# Stepwise mutation of a minibinder against a Gp84-like domain-containing protein

The target is a Gp84-like domain-containing protein from Luchadorvirus, possibly shown here as one domain of a longer chain. The binder is a 73-residue minibinder. Every complex is a computer model, and every binding effect is a prediction scored from such models, not a measurement.

Target sequence: MYKITVFKVGSSKTGEGSASSPQILLDHLKESSKRNGFEVRRHAHTGLPSGDLFRDGKLVALWGIEDIEAEVPA

Starting binder sequence: MSLLERALAYEEAYLPMKRISRREKRAIERLIREIDDALRNRPGDFSEEERKRMRVIAMNFRKLLKEVEVVPN

Structure prediction before any mutation:
Amino acid sequence: MYKITVFKVGSSKTGEGSASSPQILLDHLKESSKRNGFEVRRHAHTGLPSGDLFRDGKLVALWGIEDIEAEVPA
Amino acid sequence: MSLLERALAYEEAYLPMKRISRREKRAIERLIREIDDALRNRPGDFSEEERKRMRVIAMNFRKLLKEVEVVPN
């Protein structure tokens, strides 16, 4: 089970979602970002995906995916 | 988005802050490493002016990280 957390710049607000794979979360992030006019950028590093969201050249959020040990059986 | 554009966006967002999360600290550290790597290994990808600007941004963030309060996410 994986969780994505979206941290809005300058705010204590966070968005969360969970899924059985990181790719599902990435696909949802990309789709939501298209609807809201955000550009998704993924940082290069070793580990689970993380990155930024931009709007009109401004940083609006950071996002990251992490593994949650407990997975609910299908 | 180019590396310089990302660096400028980070500067606008974070440079004035006195408190940042661990995730934000990590993202800033990663940006500094990407700038340093770019200037060392592929300086010709940037104009002299762009390189100067990225060096200043990286320096400002190193100073920020020494002073800022890091809080839990």

The target site is mostly strand, with neighbouring loops. It mixes greasy residues (Phe7, Leu59, Leu62, Trp63), basic ones (Arg41, Lys58), acidic ones (Asp52, Glu66), two histidines (His43, His45) and the small residues Gly10 and Ser50. In the starting model, binder helix 1 lies over Asp52, Lys58 and Leu59 through Arg6, Tyr10, Glu12, Ala13 and Tyr14. Helix 2 covers Phe7, His43 and Leu62 through Arg23, Glu24, Ala27 and Arg30. Each step mutates the best design so far, called the parent.

## Step 1: Tyr10Glu, Pro16Gly, Glu24Asp

On helix 1, Tyr10 hydrogen-bonds to target His43 and Asp52 and lies against Asp52 and Leu59. Glu24, on helix 2, rests on Leu62, while Pro16, in the loop between the helices, has no steady contact.

The Tyr10Glu, Pro16Gly, Glu24Asp variant is predicted to bind the target far less tightly than the parent, which is kept. The model gives no trustworthy placement, so new contacts cannot be read. A likely factor is the negative charge of Glu10 near Asp52, though the three mutations are not separated.

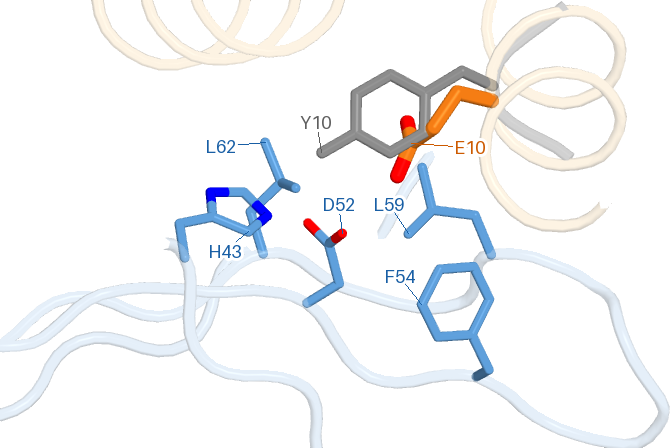
Tyr10Glu laid onto the earlier design's pose, with target His43, Asp52, Phe54, Leu59 and Leu62; old side chain gray, new one orange, target residues blue. These views use one predicted model apiece and draw its polar contacts as dashes; the text follows the consensus of the predictions, so the two can differ.

## Step 2: Arg6Lys

Arg6, near the start of helix 1, forms a salt bridge with target Asp52, touches His43 through packing and a hydrogen bond, and sits close to the like-charged Arg41.

The takeaway for Arg6Lys is that predicted binding improves, and the variant becomes the parent. Lys6 keeps the salt bridge with Asp52 but loses the other contacts. Easing the repulsion from Arg41 may outweigh what is lost.

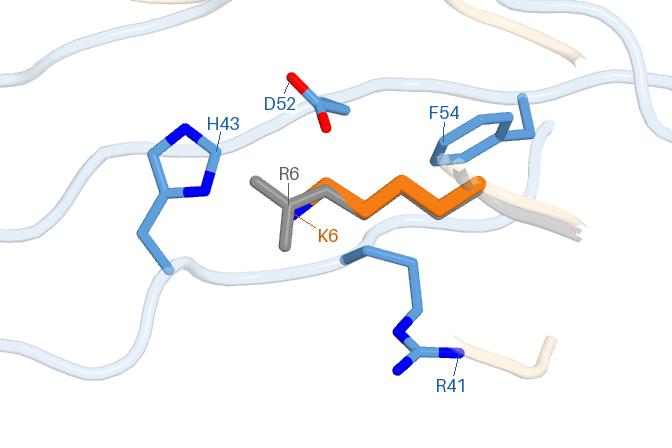
Arg6Lys, with target Arg41, His43, Asp52 and Phe54.

## Step 3: Ala9Met, Glu12Tyr, Arg23Tyr

Ala9 and Glu12 are on helix 1, the first resting on target Phe54 and the second only grazing Lys58. Arg23, on helix 2, lies on Phe7 and Leu62.

For Ala9Met, Glu12Tyr and Arg23Tyr together, the model expects binding to fall by a large margin, and the parent stays. No reliable arrangement emerges. The mutations remove two charges and add bulk at three contact points, which may fit poorly, but no single one can be blamed.

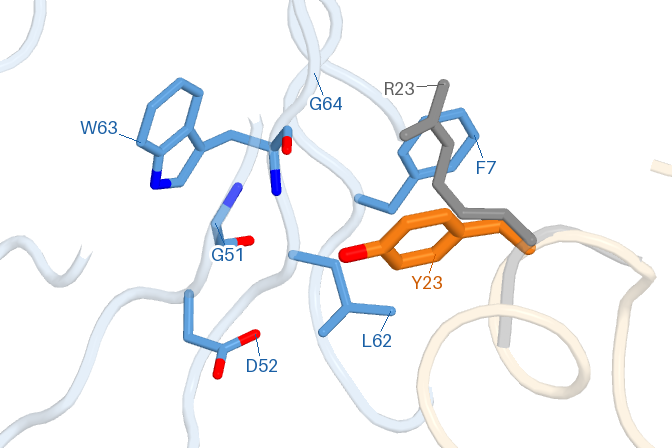
Arg23Tyr laid onto the earlier design's pose, with target Phe7, Gly51, Asp52, Leu62, Trp63 and Gly64.

## Step 4: Tyr10His, Tyr14Val, Glu24Ile, Arg30Tyr

In the current parent, Tyr10 hydrogen-bonds to target Asp52 and packs on Asp52 and Leu59. Tyr14, one turn along, covers Val9 and Leu59. On helix 2, Glu24 lightly meets Gly10 and Leu62, and Arg30 stacks on and hydrogen-bonds to His43.

It is through Tyr10His, Tyr14Val, Glu24Ile and Arg30Tyr that the binder is modified, and its predicted affinity for the target falls steeply. The parent is retained. The new interface is not resolved with any confidence. Both helix 1 tyrosines give way to smaller side chains, probably reducing cover over Leu59, but the effects cannot be divided.

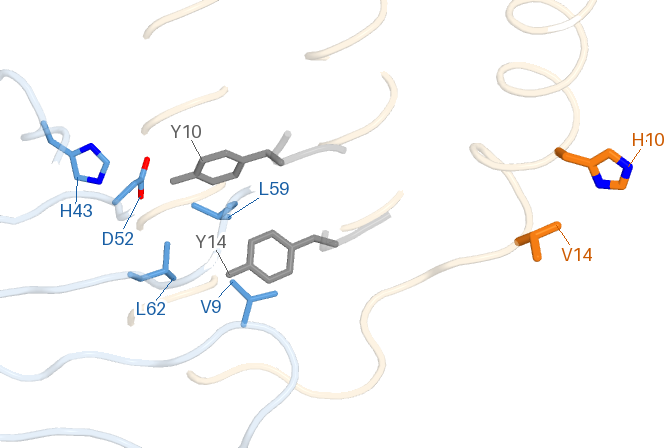
Tyr10His and Tyr14Val laid onto the earlier design's pose, with target Val9, His43, Asp52, Leu59 and Leu62.

## Step 5: Tyr10Asp, Glu12Ala, Ala27Ser

Tyr10 again holds target Asp52 and Leu59, and Glu12 makes slight contact with Lys58. Ala27, in the middle of helix 2, sits against Leu62.

Tyr10Asp, Glu12Ala and Ala27Ser leave the predicted hold of the binder on the target much looser than the parent's, so the parent remains. The modelled pose is too uncertain to show replacement contacts. Asp10 would bring a negative charge towards Asp52, a plausible but unisolated cause.

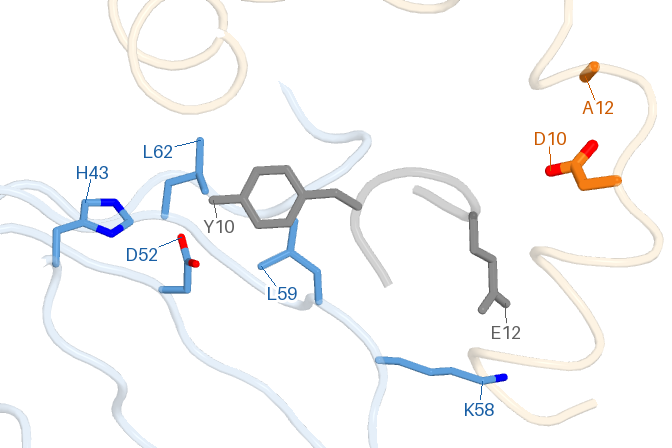
Tyr10Asp and Glu12Ala laid onto the earlier design's pose, with target His43, Asp52, Lys58, Leu59 and Leu62.

## Step 6: Met1Pro, Ala13Leu, Arg23Glu

Met1, at the flexible start of the binder, packs on target Phe54 and Gly57. Ala13 on helix 1 touches Leu59, and Arg23 on helix 2 covers Phe7 and Leu62.

The Met1Pro, Ala13Leu, Arg23Glu variant is predicted to bind far less tightly than the parent, which is unchanged. Its position on the target is not modelled reliably. Arg23Glu reverses a charge near the acidic Glu66, which may contribute, but the other two mutations are equally open to suspicion.

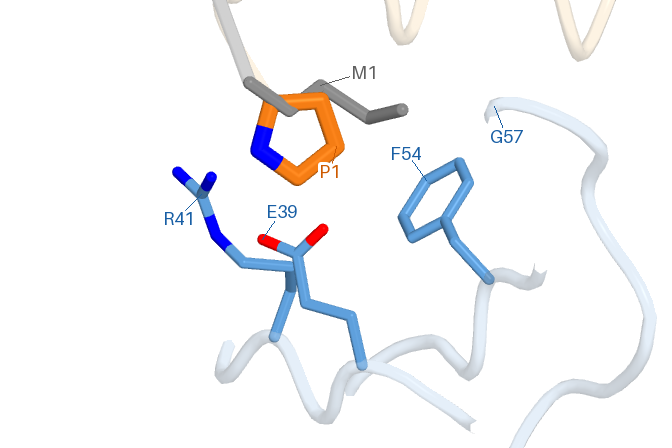
Met1Pro laid onto the earlier design's pose, with target Glu39, Arg41, Phe54 and Gly57.

## Step 7: Lys6Arg, Ala27Phe, Leu64Trp

Lys6 forms its salt bridge with target Asp52, and Ala27 rests on Leu62. Leu64, on helix 3, has no steady target contact.

The takeaway for Lys6Arg, Ala27Phe and Leu64Trp is a large predicted improvement in binding, and all three mutations are carried forward. Arg6 keeps the salt bridge, packs on His43 and again sits near Arg41. Phe27 reaches His43, Ser50 and Leu62, while Trp64 still touches nothing on the target. Met1 gains Arg41, and Tyr10 and Tyr14 gain Leu62, but Arg30 loses His43. The broader greasy surface of Phe27 is a likely contributor, not a proven one.

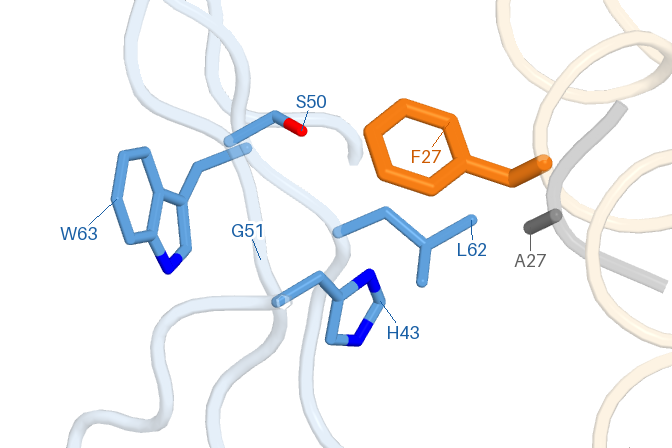
Ala27Phe, with target His43, Ser50, Gly51, Leu62 and Trp63.

## Step 8: Tyr10Glu, Ser21Gly, Arg30Ile

Tyr10 now touches target Asp52, Leu59 and Leu62, with a hydrogen bond to Asp52. Ser21, in a short strand before helix 2, skims Phe7. Arg30 packs on His45 and hydrogen-bonds to Ser50.

For Tyr10Glu, Ser21Gly and Arg30Ile, the model expects binding to fall far below the parent, which stays in place. The prediction does not settle on one pose. Ile30 cannot hydrogen-bond through its side chain and Glu10 faces Asp52, so either could plausibly hurt.

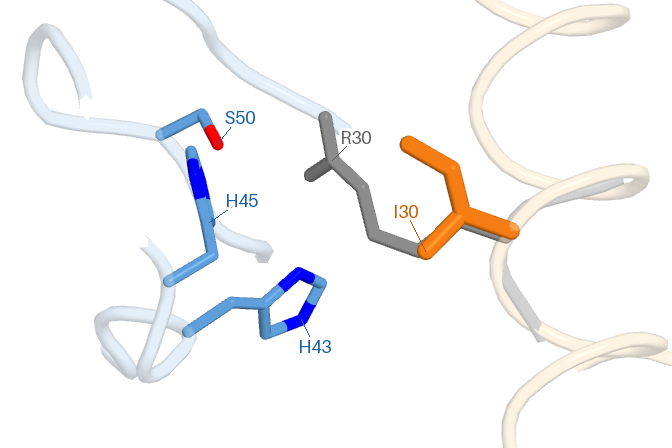
Arg30Ile laid onto the earlier design's pose, with target His43, His45 and Ser50.

## Step 9: Met1Tyr, Tyr10Phe, Phe27Ala, Arg30Glu

Met1 packs on target Arg41 and Phe54. Tyr10 holds Asp52, Leu59 and Leu62; Phe27 covers His43, Ser50 and Leu62; Arg30 meets His45 and Ser50.

It is through these four mutations that the binder is modified, and its predicted affinity drops sharply. The parent stands. The binder shifts on the target. Tyr1 gains Asp52, including a hydrogen bond, but Phe10 keeps only Leu59 and Leu62, Ala27 scarcely reaches Leu62, and Glu30 has no steady contact. Arg6 also loses its salt bridge with Asp52. Lost polar and greasy contacts together fit the result, without ranking the causes.

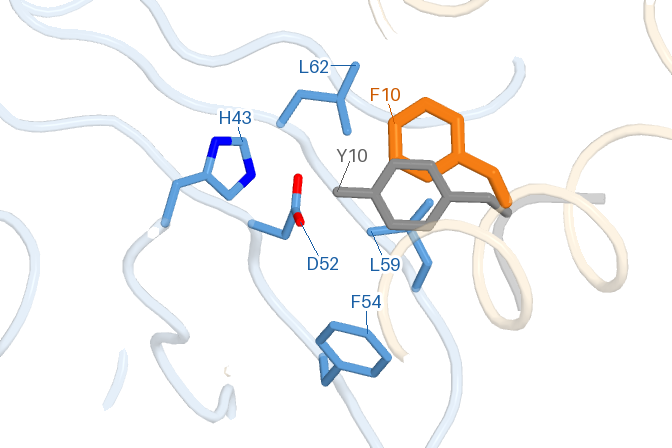
Tyr10Phe, with target His43, Asp52, Phe54, Leu59 and Leu62.

## Step 10: Phe27Trp

Phe27, on helix 2, lies against target His43, Ser50 and Leu62. This mutation is tested alone.

Phe27Trp leaves the modelled hold on the target far looser than the parent's, and Phe27 is kept. Trp27 touches Phe7, Ser50, Leu62, Trp63 and Gly64 but gives up His43, and Arg6 loses its salt bridge with Asp52. The larger ring system is probably too big to fit here without disturbing its surroundings.

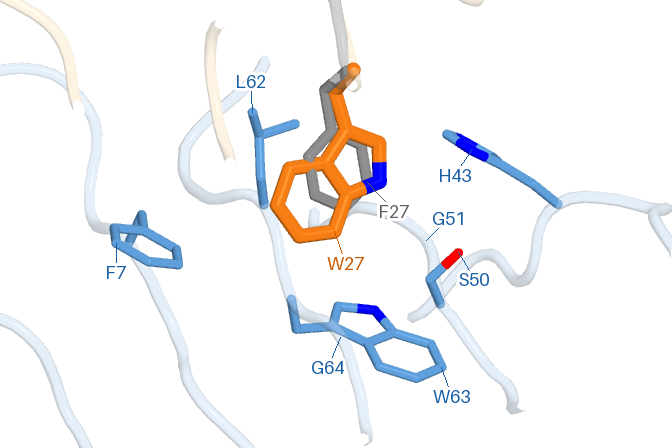
Phe27Trp, with target Phe7, His43, Ser50, Gly51, Leu62, Trp63 and Gly64.

## Step 11: Tyr10Glu

Tyr10 hydrogen-bonds to target Asp52 and packs on Asp52, Leu59 and Leu62. Here its replacement by glutamate stands alone.

The Tyr10Glu variant is predicted to bind far less tightly than the parent, which is retained. Glu10 keeps Leu62 but loses Leu59 and sits close to the like-charged Asp52. The salt bridges from Arg6 to Asp52 and from Glu12 to Lys58 disappear as well. Charge repulsion at Asp52 is the likely reason.

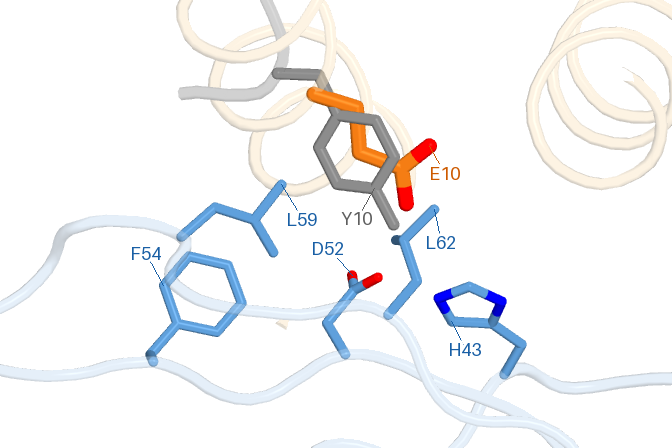
Tyr10Glu, with target His43, Asp52, Phe54, Leu59 and Leu62.

## Step 12: Arg6Ile

Arg6 pairs with target Asp52, packs on His43 and lies near Arg41. It is the only residue changed.

The takeaway for Arg6Ile is that predicted binding deteriorates, plainly but not drastically, and Arg6 stays. Ile6 packs on Arg41 and Phe54 instead. Losing the positive charge that faces Asp52 probably costs more than the greasy contact returns.

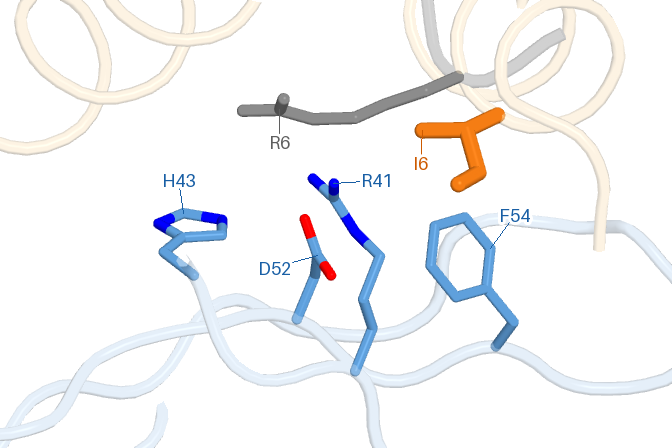
Arg6Ile, with target Arg41, His43, Asp52 and Phe54.

## Step 13: Ala13Gly, Tyr14Phe, Phe27Tyr, Arg30Asn

On helix 1, Ala13 touches target Val9 and Leu59, and Tyr14 covers those two plus Leu62. On helix 2, Phe27 contacts His43, Ser50 and Leu62, and Arg30 meets His45 and Ser50.

For this fourfold variant, the model expects binding to fall by a wide margin, and the parent remains. Phe14 keeps all the contacts of Tyr14. Gly13 barely meets Val9, and Asn30 has no steady contact. Tyr27 hydrogen-bonds to the backbone of Trp63 and Gly64 but loses His43 and Ser50. Shorter side chains at 13 and 30 may explain part of the loss.

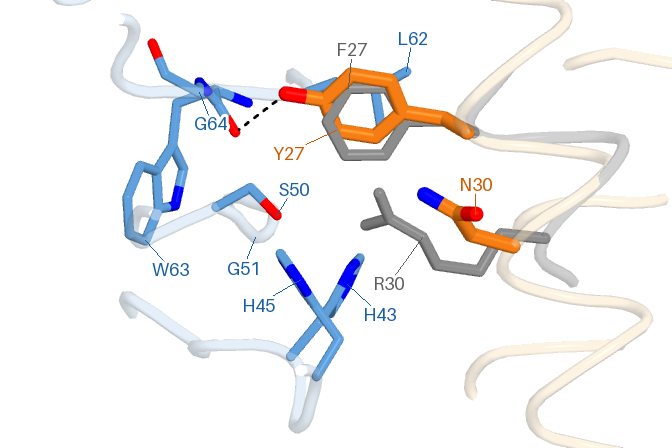
Phe27Tyr and Arg30Asn, with target His43, His45, Ser50, Gly51, Leu62, Trp63 and Gly64.

## Step 14: Arg6Tyr, Glu12Gln, Phe27Met

Arg6 and Glu12 form salt bridges with target Asp52 and Lys58 respectively, and Phe27 packs on His43, Ser50 and Leu62.

It is through Arg6Tyr, Glu12Gln and Phe27Met that the binder is modified, and its predicted affinity falls heavily, leaving the parent in place. Tyr6 packs on Arg41, Asp52 and Phe54, Gln12 loses steady contact, and Met27 keeps His43 and Leu62 but not Ser50. Two charged pairings vanish at once, a reasonable but shared explanation.

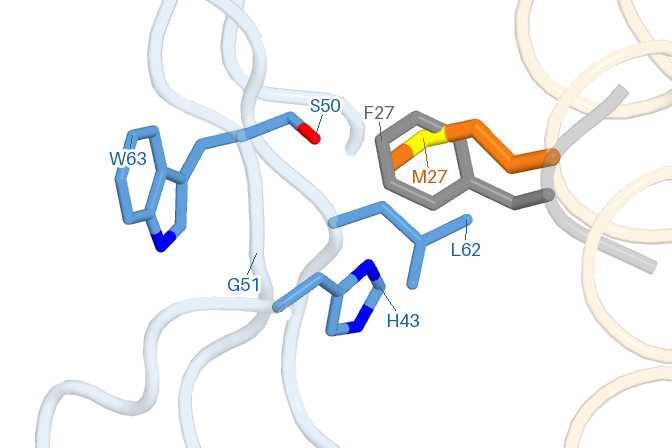
Phe27Met, with target His43, Ser50, Gly51, Leu62 and Trp63.

## Step 15: Met1Glu, Arg23His, Glu24Pro

Met1 packs on target Arg41 and Phe54. Arg23 hydrogen-bonds to Thr5, packs on Phe7 and forms a salt bridge with Glu66. Its neighbour Glu24 also lies on Phe7.

Met1Glu, Arg23His and Glu24Pro leave the predicted grip on the target far looser than the parent's, and none is kept. Glu1 gains a salt bridge with Arg41, but His23 retains only Phe7 and Pro24 moves to Leu62. Proline commonly disrupts helices, so it may add to the loss of Arg23's polar contacts.

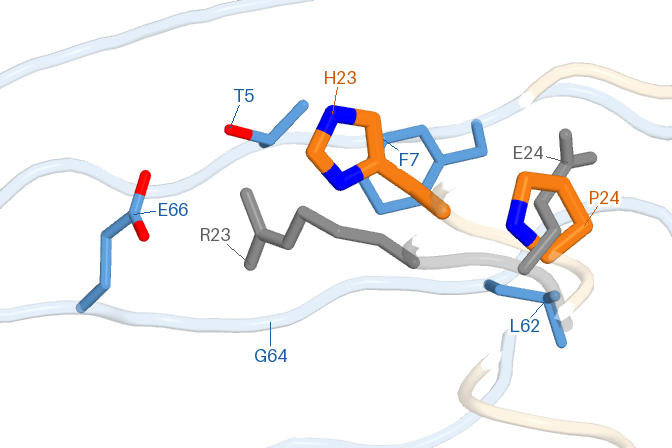
Arg23His and Glu24Pro, with target Thr5, Phe7, Leu62, Gly64 and Glu66.

## Step 16: Met17Leu, Ser21His, Phe46Tyr, Ile57Val

Met17, in the loop after helix 1, lightly touches target Gly10, and Ser21 does the same to Phe7. Phe46, in a loop, and Ile57, on helix 3, have no steady target contact.

The Met17Leu, Ser21His, Phe46Tyr, Ile57Val variant is predicted to bind more tightly than the parent, and it becomes the new one. Leu17 packs on Gly10 and His21 on Phe7, while Tyr46 and Val57 remain clear of the target. The aromatic ring of His21 against Phe7 may help, but the four mutations are not separated.

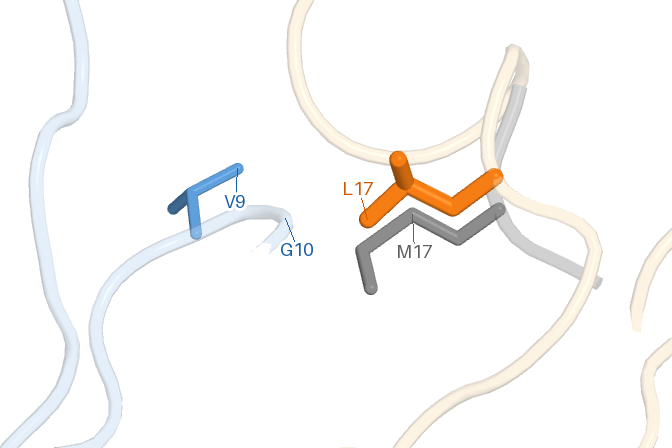
Met17Leu, with target Val9 and Gly10.

## Step 17: Arg62Lys

Binder Arg62, on helix 3, has no steady contact with the target.

The takeaway for Arg62Lys is that predicted binding holds steady, and the parent is kept. Lys62 does not touch the target either. The same charge at a position away from the interface would be expected to matter little.

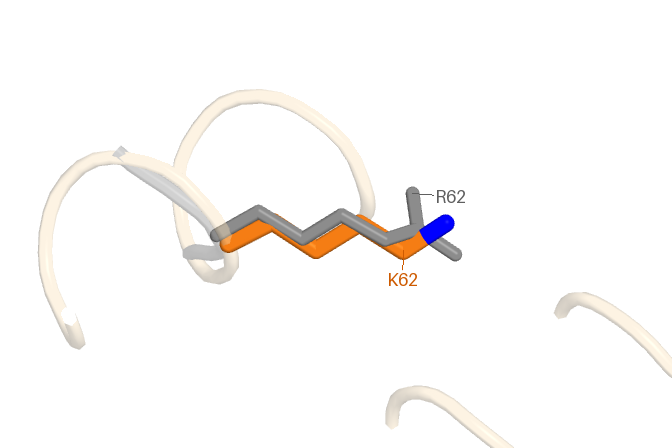
Arg62Lys, with no target residue close enough to be drawn.

## Step 18: Tyr10Gln, Ala13Thr, Arg23Ile

Tyr10 hydrogen-bonds to target His43 and Asp52 and packs on Asp52, Leu59 and Leu62. Ala13 touches Val9 and Leu59, and Arg23 holds Thr5, Phe7 and Glu66.

For Tyr10Gln, Ala13Thr and Arg23Ile, the model expects binding to fall far below the parent, which stands. No dependable pose is available. Gln10 lacks an aromatic ring and Ile23 lacks a charge for Glu66; both are plausible costs.

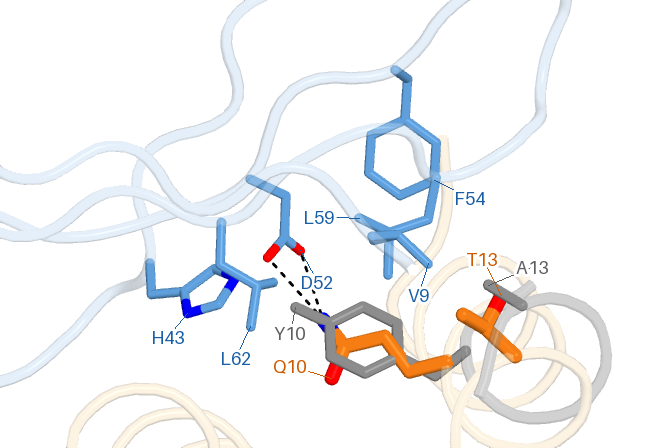
Tyr10Gln and Ala13Thr laid onto the earlier design's pose, with target Val9, His43, Asp52, Phe54, Leu59 and Leu62.

## Step 19: Leu17Met, Glu24Asp, Arg53Lys

Leu17 packs on target Gly10, and Glu24 on Phe7 and Leu62. Arg53, on helix 3, has no steady contact.

It is through Leu17Met, Glu24Asp and Arg53Lys that the binder is modified, and its predicted affinity falls far, so the parent is retained. Met17 touches Val9 and Gly10, and Lys53 remains without contact. Asp24 only brushes Val9 and Gly10, while Arg23 loses its hydrogen bond to Thr5. The shorter Asp24 may no longer cover Phe7 and Leu62, though its share of the loss is untested.

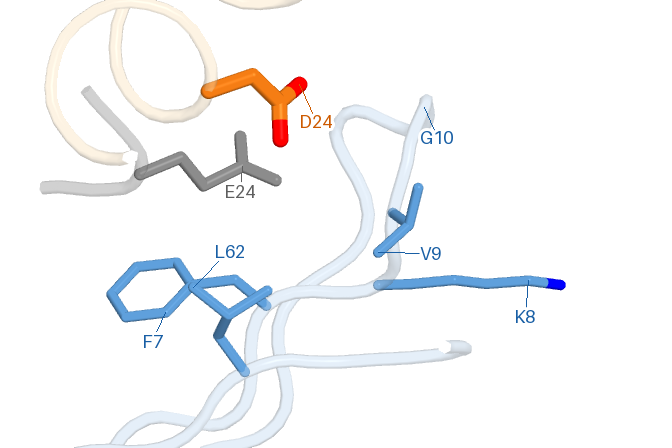
Glu24Asp, with target Phe7, Lys8, Val9, Gly10 and Leu62.

## Final design

The best design overall is the parent from step 16, predicted to bind far more tightly than the start. It carries Met17Leu, Ser21His, Ala27Phe, Phe46Tyr, Ile57Val and Leu64Trp, with arginine restored at position 6.

Final binder sequence: MSLLERALAYEEAYLPLKRIHRREKRFIERLIREIDDALRNRPGDYSEEERKRMRVVAMNFRKWLKEVEVVPN

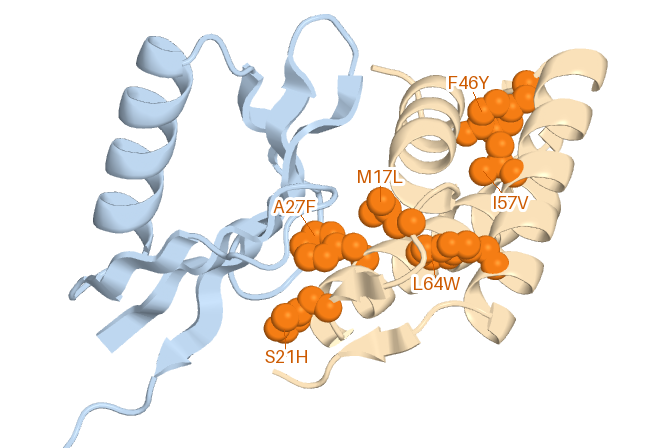
The whole final complex, target pale blue and binder pale orange, with the side chains that differ from the start as orange spheres.

## What this target wants from a binder

The predictions favor an aromatic side chain that can also hydrogen-bond at binder position 10, where tyrosine meets target His43, Asp52, Leu59 and Leu62. Glutamate there is costly even alone; aspartate, histidine, glutamine and phenylalanine appear only in losing combinations.

Position 27 favors phenylalanine, over target His43, Ser50, Gly51 and Leu62. Tryptophan alone is much worse. Alanine, tyrosine and methionine also accompany large losses, but alongside other mutations.

Position 6 favors a basic residue near target Asp52. Lysine and arginine both appear in improved designs, and isoleucine alone is worse. The final model shows no direct salt bridge there, so the benefit may rest on charge more generally.

The evidence is weaker elsewhere, because the mutations came in groups. It favors keeping Arg23 for target Thr5, Phe7 and Glu66, Glu24 for Phe7 and Leu62, and Arg30 for His45 and Ser50. Small Ala13 and broad Tyr14 suit Val9 and Leu59. Leu17 and His21 belong to an improved group, with contacts to Gly10 and Phe7.

Above all, the predictions advise against placing negative charge beside target Asp52 or overfilling the space around position 27. Positions that do not touch the target, such as 62, offer freedom for conservative changes, though only that one is tested alone.